The target is the flagellar secretion chaperone FliS from Zymomonas.

Target sequence: MSYAPFSRAAARYRDVDLDSKVMNATPHGLISLLYEELIREFNVYRSALEQQDRERRYTAQQKIFNIIGNLESSLNFEKGGDVARSLFHSYAYIRQRFAQTLRTLDPEPLTEARKAVAELLSAWNEIGSQ

Starting antibody Fv, numbered sequentially along each chain: VH: QVQLVQSGAEVKKPGSSVKVSCKASGGPQLLYILSWVRQAPGQGLEYLGWIFQLLDLTKYNEKFKGRVTITADKSTSTAYMELSSLRSEDTAVYYCARLDKIPPGSDYKRLYWGQGTMVTVSS VL: DVVMTQSPLSLPVTLGQPASISCRSSQSLLDSNGYTRLYWFQQRPGQSPRRLIYKASNRDSGVPDRFSGSGSGTDFTLKISRVEAEDVGVYYCMQQIQSIPTFGQGTKLEIK

Co-folded model of the target and the binder:
Amino acid sequence: MSYAPFSRAAARYRDVDLDSKVMNATPHGLISLLYEELIREFNVYRSALEQQDRERRYTAQQKIFNIIGNLESSLNFEKGGDVARSLFHSYAYIRQRFAQTLRTLDPEPLTEARKAVAELLSAWNEIGSQ
Amino acid sequence: QVQLVQSGAEVKKPGSSVKVSCKASGGPQLLYILSWVRQAPGQGLEYLGWIFQLLDLTKYNEKFKGRVTITADKSTSTAYMELSSLRSEDTAVYYCARLDKIPPGSDYKRLYWGQGTMVTVSS
Amino acid sequence: DVVMTQSPLSLPVTLGQPASISCRSSQSLLDSNGYTRLYWFQQRPGQSPRRLIYKASNRDSGVPDRFSGSGSGTDFTLKISRVEAEDVGVYYCMQQIQSIPTFGQGTKLEIK
Repeated sequence: MSYAPFSRAAARYRDVDLDSKVMNATPHGLISLLYEELIREFNVYRSALEQQDRERRYTAQQKIFNIIGNLESSLNFEKGGDVARSLFHSYAYIRQRFAQTLRTLDPEPLTEARKAVAELLSAWNEIGSQ
Repeated sequence: QVQLVQSGAEVKKPGSSVKVSCKASGGPQLLYILSWVRQAPGQGLEYLGWIFQLLDLTKYNEKFKGRVTITADKSTSTAYMELSSLRSEDTAVYYCARLDKIPPGSDYKRLYWGQGTMVTVSS
Repeated sequence: DVVMTQSPLSLPVTLGQPASISCRSSQSLLDSNGYTRLYWFQQRPGQSPRRLIYKASNRDSGVPDRFSGSGSGTDFTLKISRVEAEDVGVYYCMQQIQSIPTFGQGTKLEIK
């Protein structure tokens, strides 16, 4: 059996599993899903930029800002303290780097933004496992 | 505080379609699931499906798959449920319901209901 | 699909008396995180449904303490310690172990 059938089955399984994850997600689990989706939309944006697909690029852009905006509005500074302030600064950095790609069409700032989200996801998952 | 206001009652012929709207007030947050539930006269509650607009994720009850479409418009804070190929047994009150998923705190699981929309399918 | 079965379907009760409604699921409602995905709703005449109990035993905000939920696995009970006139309506159990919830048939509570 080739490696490709396993990869496609896993992708199909992941797509079906997303709706169960959203419906049943804890608040922590939902933030993890939003970070994963943000990374995915950054990849979509980059691909659309490379293919000069303006409509797909704009759609990804709108999804990216919606996710970031909802992440920002979900912060609780009274309960979250230094963690909430650290997250706020991280989201501001991610937004700023993505905005630079929007102005210049240079993919490098977007790559930096995606890396920052990946680091947030890793750190966020470690907190939830404890 | 969120309020859900649904569109008015409709009378439809068999074979046609109906589209019910559900407009939310009270904020631009998208961290919620918007569900559609129906109730035939004198009958119980039946789940149609739901949308999580932030991720463009929809899920439908298989009983209705192919006939039900759930969409949402962020700019108007309005969700829609469309049911096609109507039959007399689709006569029901259709409810939207909103489950807030974030933020944490004592009220993070608030559940809101629309007032219901009567859809009558008569031959 | 998970089938939810309620009994009784009709429950006439004298004011001030206790009431008990049973709900059985076709499979366990315990999720991998240890939560029991069973919910109770009340629908008063002419009104939209209202959640009473979440995760089998937790009262929702504003729900009087005469309402209580119990049970685990596949067998669940909603109890009203002293029925009041405003408790008239239909009561539904609902599962949320899968992505599409399903309701029981409903139990119509009436004052005799």

All structures and binding effects here are computed and would need experiments to confirm them.

Can you assess whether VH F52L damages binding to the target? It does; predicted binding suffers. In CDR-H2, F52 rests against target V22 and L30. Leucine is also hydrophobic, but may fill this space less well than the aromatic ring. The candidate has no reliable pose to confirm that, and the starting Fv remains the working design.

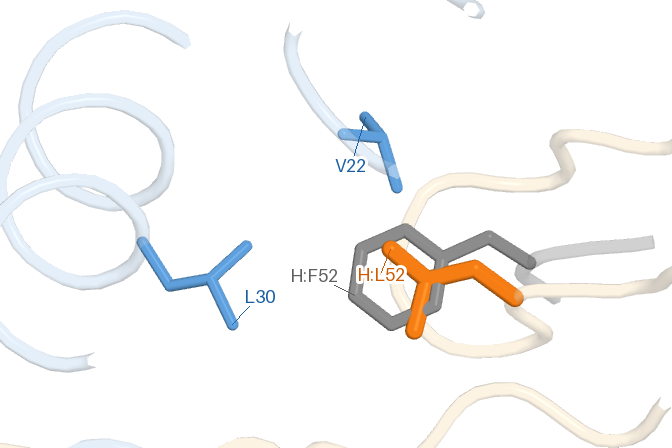
VH F52L is shown with target V22 and L30, with the old side chain gray, the new one orange and target residues blue. Only one of the repeated predictions is pictured each time, with dashes for its possible hydrogen bonds; the description keeps to bonds found in a majority of the models.

Does VH L54Q improve complementarity at the interface? No, modelled binding worsens. L54, also in CDR-H2, nestles among target L34, N66, I67 and N70. Glutamine's placement is uncertain, but a polar amide probably suits the target's leucine and isoleucine poorly. L54 stays.

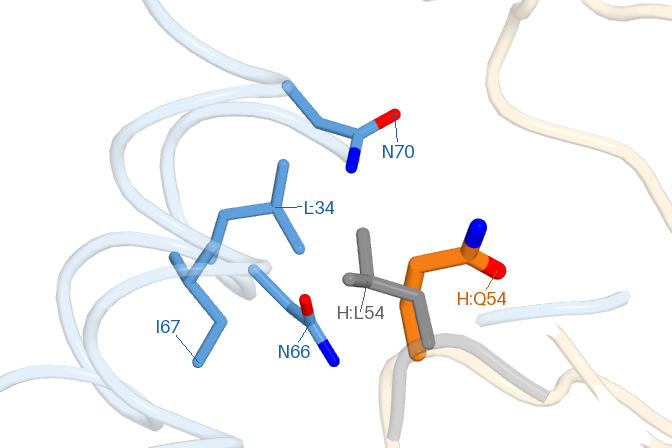
VH L54Q is laid onto the earlier pose beside target L34, N66, I67 and N70.

How would binding shift if the binder took on VH L57P? It would likely weaken. L57 in CDR-H2 lies against target L18, D19 and V22. Proline shortens the side chain's reach and restricts the backbone, and either could matter, though no dependable structure emerges. The mutation is dropped.

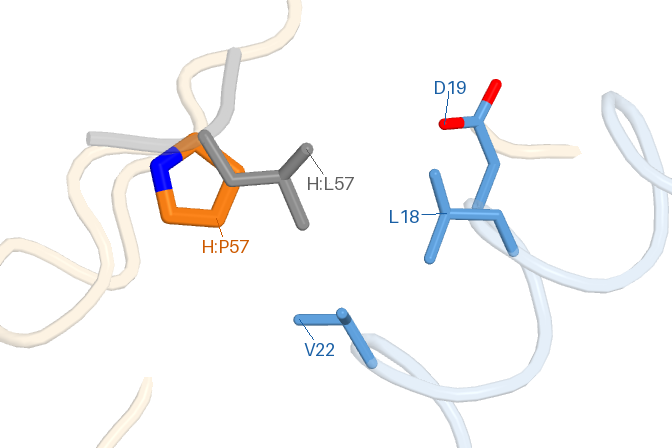
VH L57P is shown with target L18, D19 and V22.

Which direction does affinity move with VH L57D? Sharply upward, by prediction. Aspartate keeps the contact with target V22 but gives up L18 and D19, and VH W50 also loses touch with target D19. These losses do not explain the gain. The candidate becomes the working design.

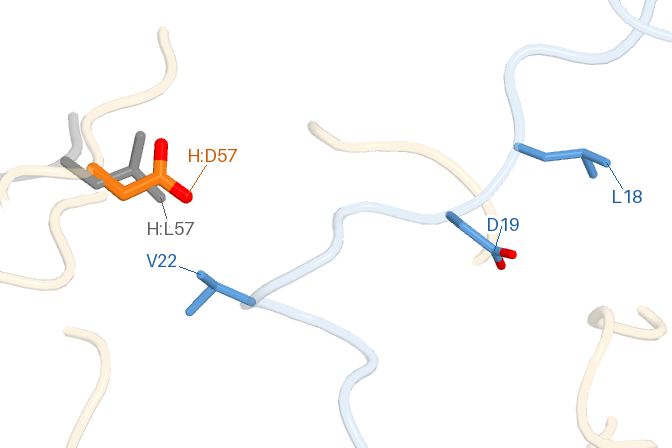
VH L57D is shown with target L18, D19 and V22.

If you don't mind the question, does VH L30S/L31N reduce the binder's hold on the target? Yes, the computed hold is greatly reduced. In CDR-H1, L30 hydrogen-bonds through its backbone to target N70, while L31 leans on target N70 and S74. Serine still bonds to N70, but asparagine only grazes target L30 and N70, and VH K101 loses its bond to the backbone of target A25. Lost packing is a plausible cause, although this pair does not separate the two mutations. Both leucines stay.

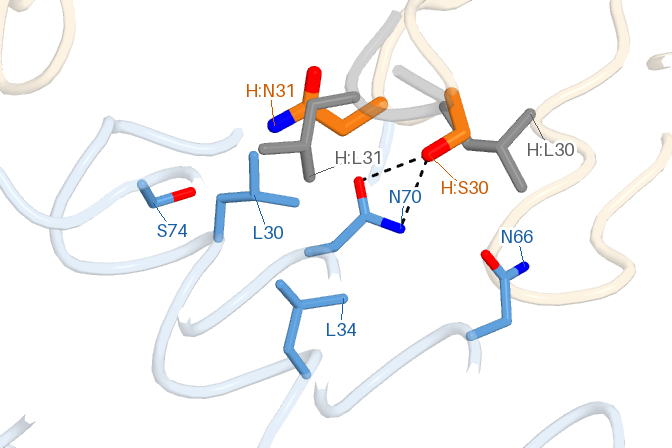
VH L30S/L31N is shown with target L30, L34, N66, N70 and S74.

Would you judge that VH W50R damages binding? It does; predicted binding suffers badly. W50 in CDR-H2 covers target V22 and M23, a nonpolar patch suited to its broad ring. Arginine removes that ring and brings a positive charge, but the model cannot say with confidence where it settles. The working design keeps W50.

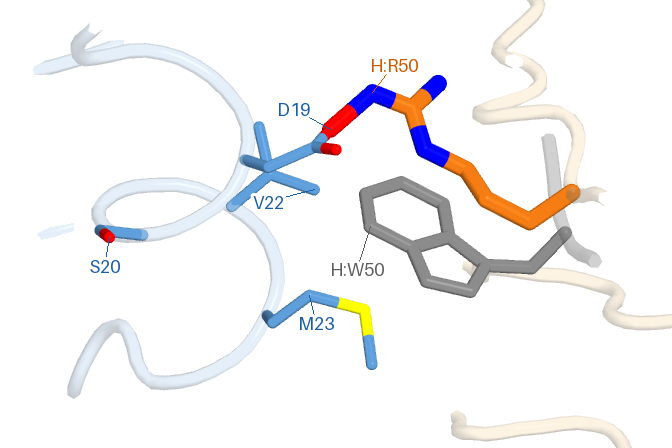
VH W50R is shown with target D19, S20, V22 and M23.

Does VH G105Y make the interface more complementary? No, modelled binding becomes much worse. G105 in CDR-H3 only brushes target K79, and the tyrosine candidate has no trustworthy pose. The loop may need glycine's flexibility or lack room for a ring, so little contact need not mean freedom to mutate. G105 stays.

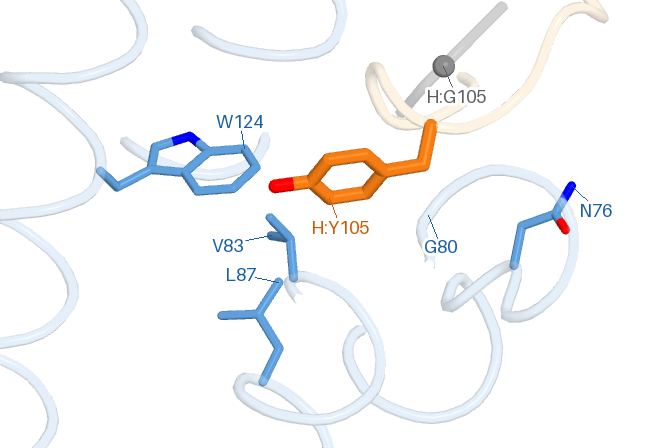
VH G105Y is shown with target N76, G80, V83, L87 and W124.

How would binding respond to VH K101L? It would probably stay about the same. K101 in CDR-H3 hydrogen-bonds to the backbone of target V22, M23 and A25 and presses against target L30. Leucine keeps only the L30 contact, and VH W50 loses its contact with target V22. Perhaps those hydrogen bonds do little more than repay the cost of taking lysine's charge out of water. The working design retains K101.

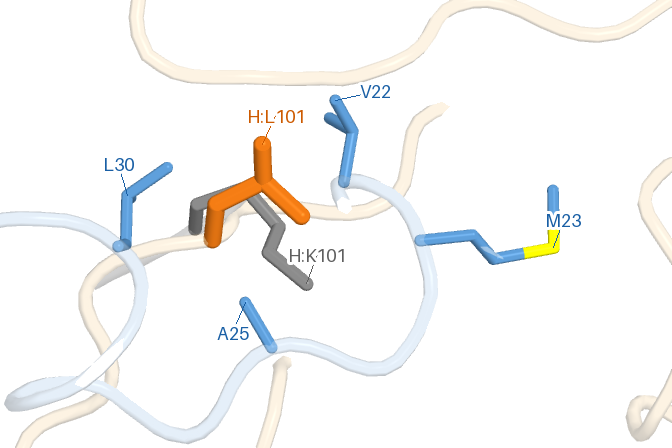
VH K101L is shown with target V22, M23, A25 and L30.

Which way does affinity move with VH Q29N/K109F? Steeply downward, in the prediction. Q29 in CDR-H1 skims target N70 and S73, whereas asparagine skims only N70. In CDR-H3, K109's hydrogen bond to the backbone of target A25 gives way to phenylalanine lying against target P27.

Elsewhere, VH P104 now meets target W124 and VL Y35 meets target T26. However, VH L55 leaves target L34, VH D56 loses its salt bridge to target K63, and VH K101 loses its bond to the backbone of target V22. The new contacts apparently fail to make up for the old ones. Neither mutation can be blamed alone, and neither is kept.

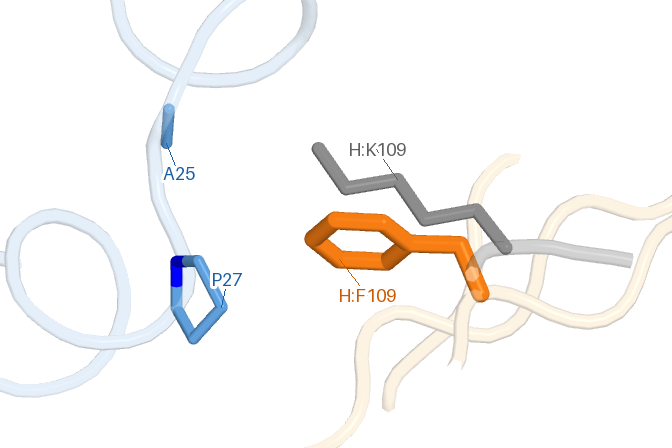
VH K109F is shown with target A25 and P27.

May I ask whether VH P103N loosens the binder's hold? Yes, the expected hold is far weaker. P103 has no consistent target contact in the working design, and the asparagine cannot be placed reliably, so contacts offer no explanation. Proline's rigidity may help shape CDR-H3. It is retained.

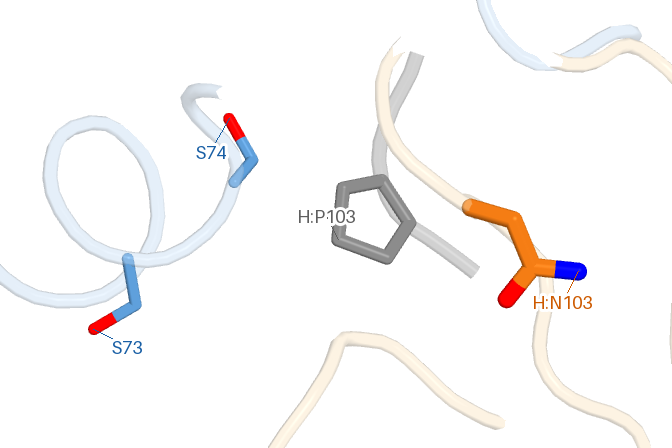
VH P103N is shown with target S73 and S74.

Can you tell whether VH L30I damages binding? It does; computed binding suffers greatly. VH L30 bonds to target N70 through its backbone, which isoleucine could do in principle, yet the candidate's bound arrangement is uncertain. Branching closer to the backbone may disturb CDR-H1 even though size and hydrophobicity hardly change. Leucine stays.

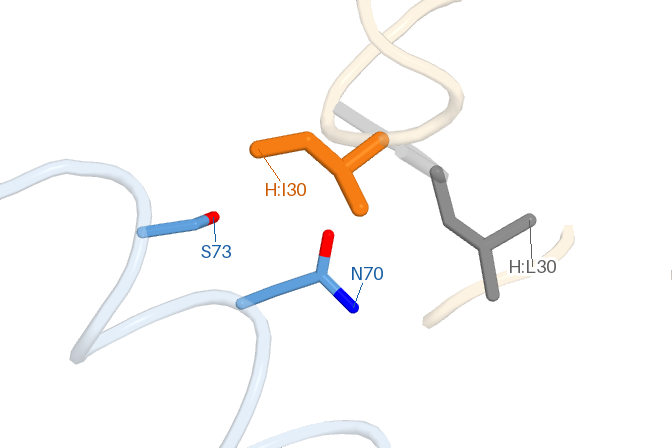
VH L30I is laid onto the earlier pose beside target N70 and S73.

Does VH L54G/K109Y improve the fit to the target? No, predicted binding worsens severely. Glycine removes the side chain that sits among target L34, N66, I67 and N70, while tyrosine replaces the lysine bonded to the backbone of target A25. Either could be costly, and the new contacts cannot be read with confidence. Both mutations are discarded.

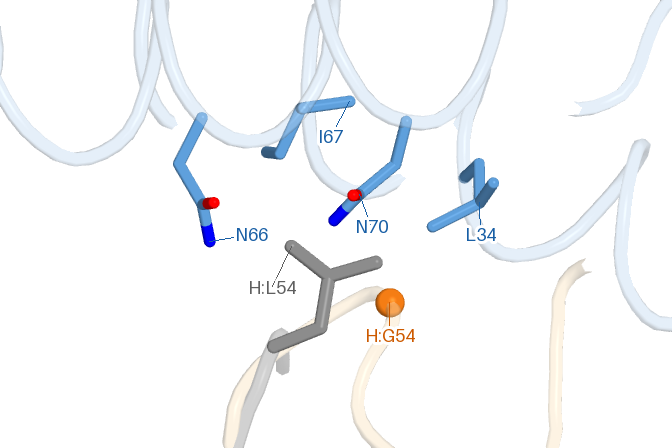
VH L54G is shown with target L34, N66, I67 and N70.

How would binding shift with VH S106N? It would probably strengthen. S106 in CDR-H3 makes no lasting target contact, whereas the longer asparagine just reaches N76 in a target loop. VH I102 gains a contact with target S74, and VH K109 loses its bond to the backbone of target A25. A small adjustment of CDR-H3 may matter more than the faint direct contact. S106N joins L57D in the working design.

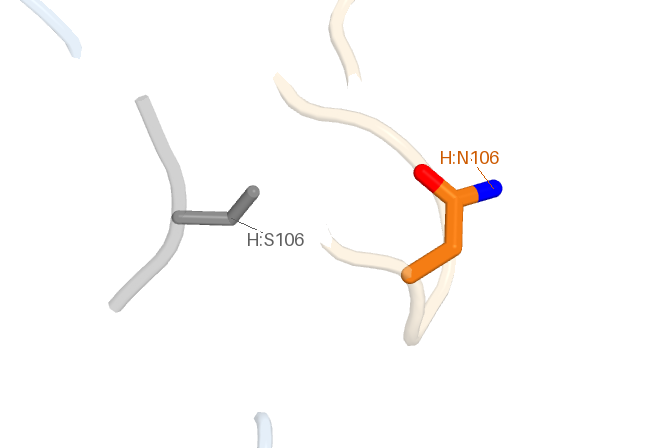
VH S106N is shown with the old binder laid onto the new pose and no target residue close enough to draw.

Which direction does affinity take with VH W50R, now that VH N106 is present? Far downward, as modelled. The mutation again removes the ring covering target V22 and M23, and again no convincing pose results. N106 does not rescue it, and the working design is unchanged.

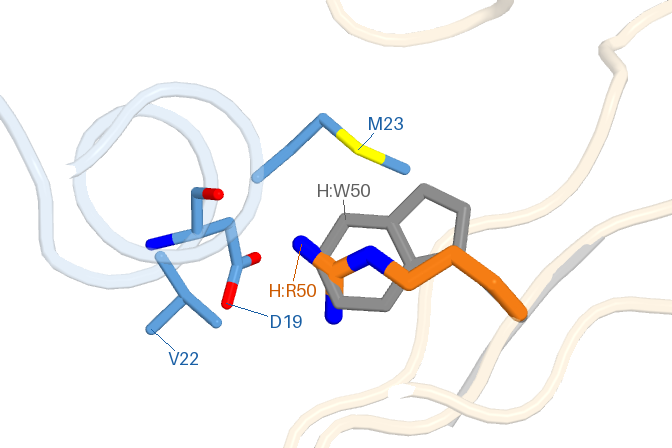
VH W50R is laid onto the earlier pose beside target D19, V22 and M23.

I hope you don't mind my asking, but does VH W50R/D57L reduce the binder's hold? No, the predicted hold becomes firmer. R50 gives up tryptophan's contact with target V22, keeps M23 and forms a salt bridge with D19. L57 rests on target D15 and L18, whereas aspartate touched V22. VH L55 gains target I67, VH P103 gains target P27, and VH K109 recovers its bond to the backbone of target A25. Meanwhile, VH I102 leaves target I31 and S74, and VL R37 loses its bond to the backbone of target N24.

This candidate differs from the preceding one only at VH position 57, so arginine's effect depends on that neighbour. One possibility is that VH D57 competes with target D19 for the positive charge, while leucine leaves arginine free to bridge the interface. Both mutations are carried forward.

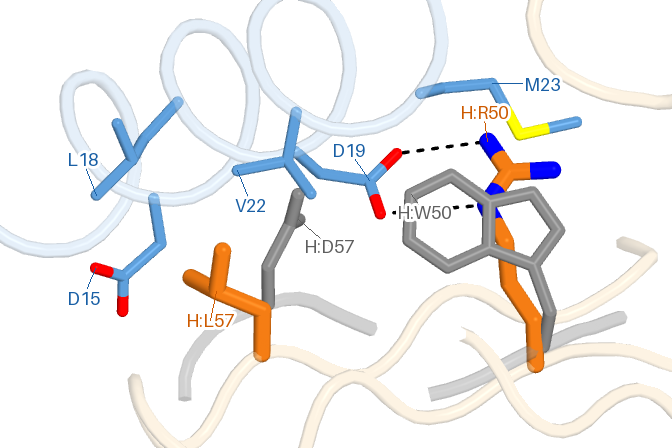
VH W50R/D57L is shown with target D15, L18, D19, V22 and M23.

This candidate ranks best overall and is predicted to bind far better than the starting Fv. With VH position 57 back to leucine, its net mutations are VH W50R/S106N.

Final sequence: VH: QVQLVQSGAEVKKPGSSVKVSCKASGGPQLLYILSWVRQAPGQGLEYLGRIFQLLDLTKYNEKFKGRVTITADKSTSTAYMELSSLRSEDTAVYYCARLDKIPPGNDYKRLYWGQGTMVTVSS VL: DVVMTQSPLSLPVTLGQPASISCRSSQSLLDSNGYTRLYWFQQRPGQSPRRLIYKASNRDSGVPDRFSGSGSGTDFTLKISRVEAEDVGVYYCMQQIQSIPTFGQGTKLEIK

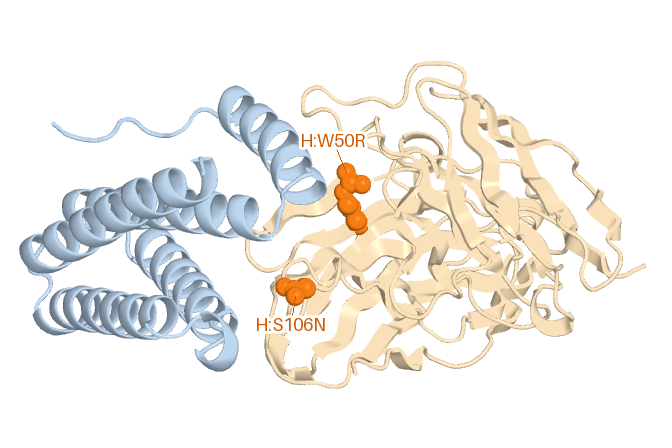
The whole final complex is shown with the target pale blue, the binder pale orange and side chains that differ from the start as orange spheres.

Against FliS, the predictions favor hydrophobic coverage of the target's helices, led by CDR-H2. That means an aromatic VH F52 against target V22 and L30, and a nonpolar VH L54 against target L34 and I67. In the confidently modelled final interface, VH L31, I33, L55 and I102 extend this packing, VH D56 pairs with target K63, and VL R37 and Q96 touch target N24 and M23, respectively.

Near target D19, the predictions favor choosing VH positions 50 and 57 together. Arginine with leucine ranks best, tryptophan does far better with aspartate than with leucine, and arginine with aspartate is a pairing to avoid. In the other VH loops, they favor L30, P103, G105 and N106, while position 101 accepts lysine or leucine, both of which reach target L30. They disfavor trading VH F52 for leucine, L54 for glutamine or L57 for proline, and they caution against treating a loop residue as expendable because its side chain makes little contact.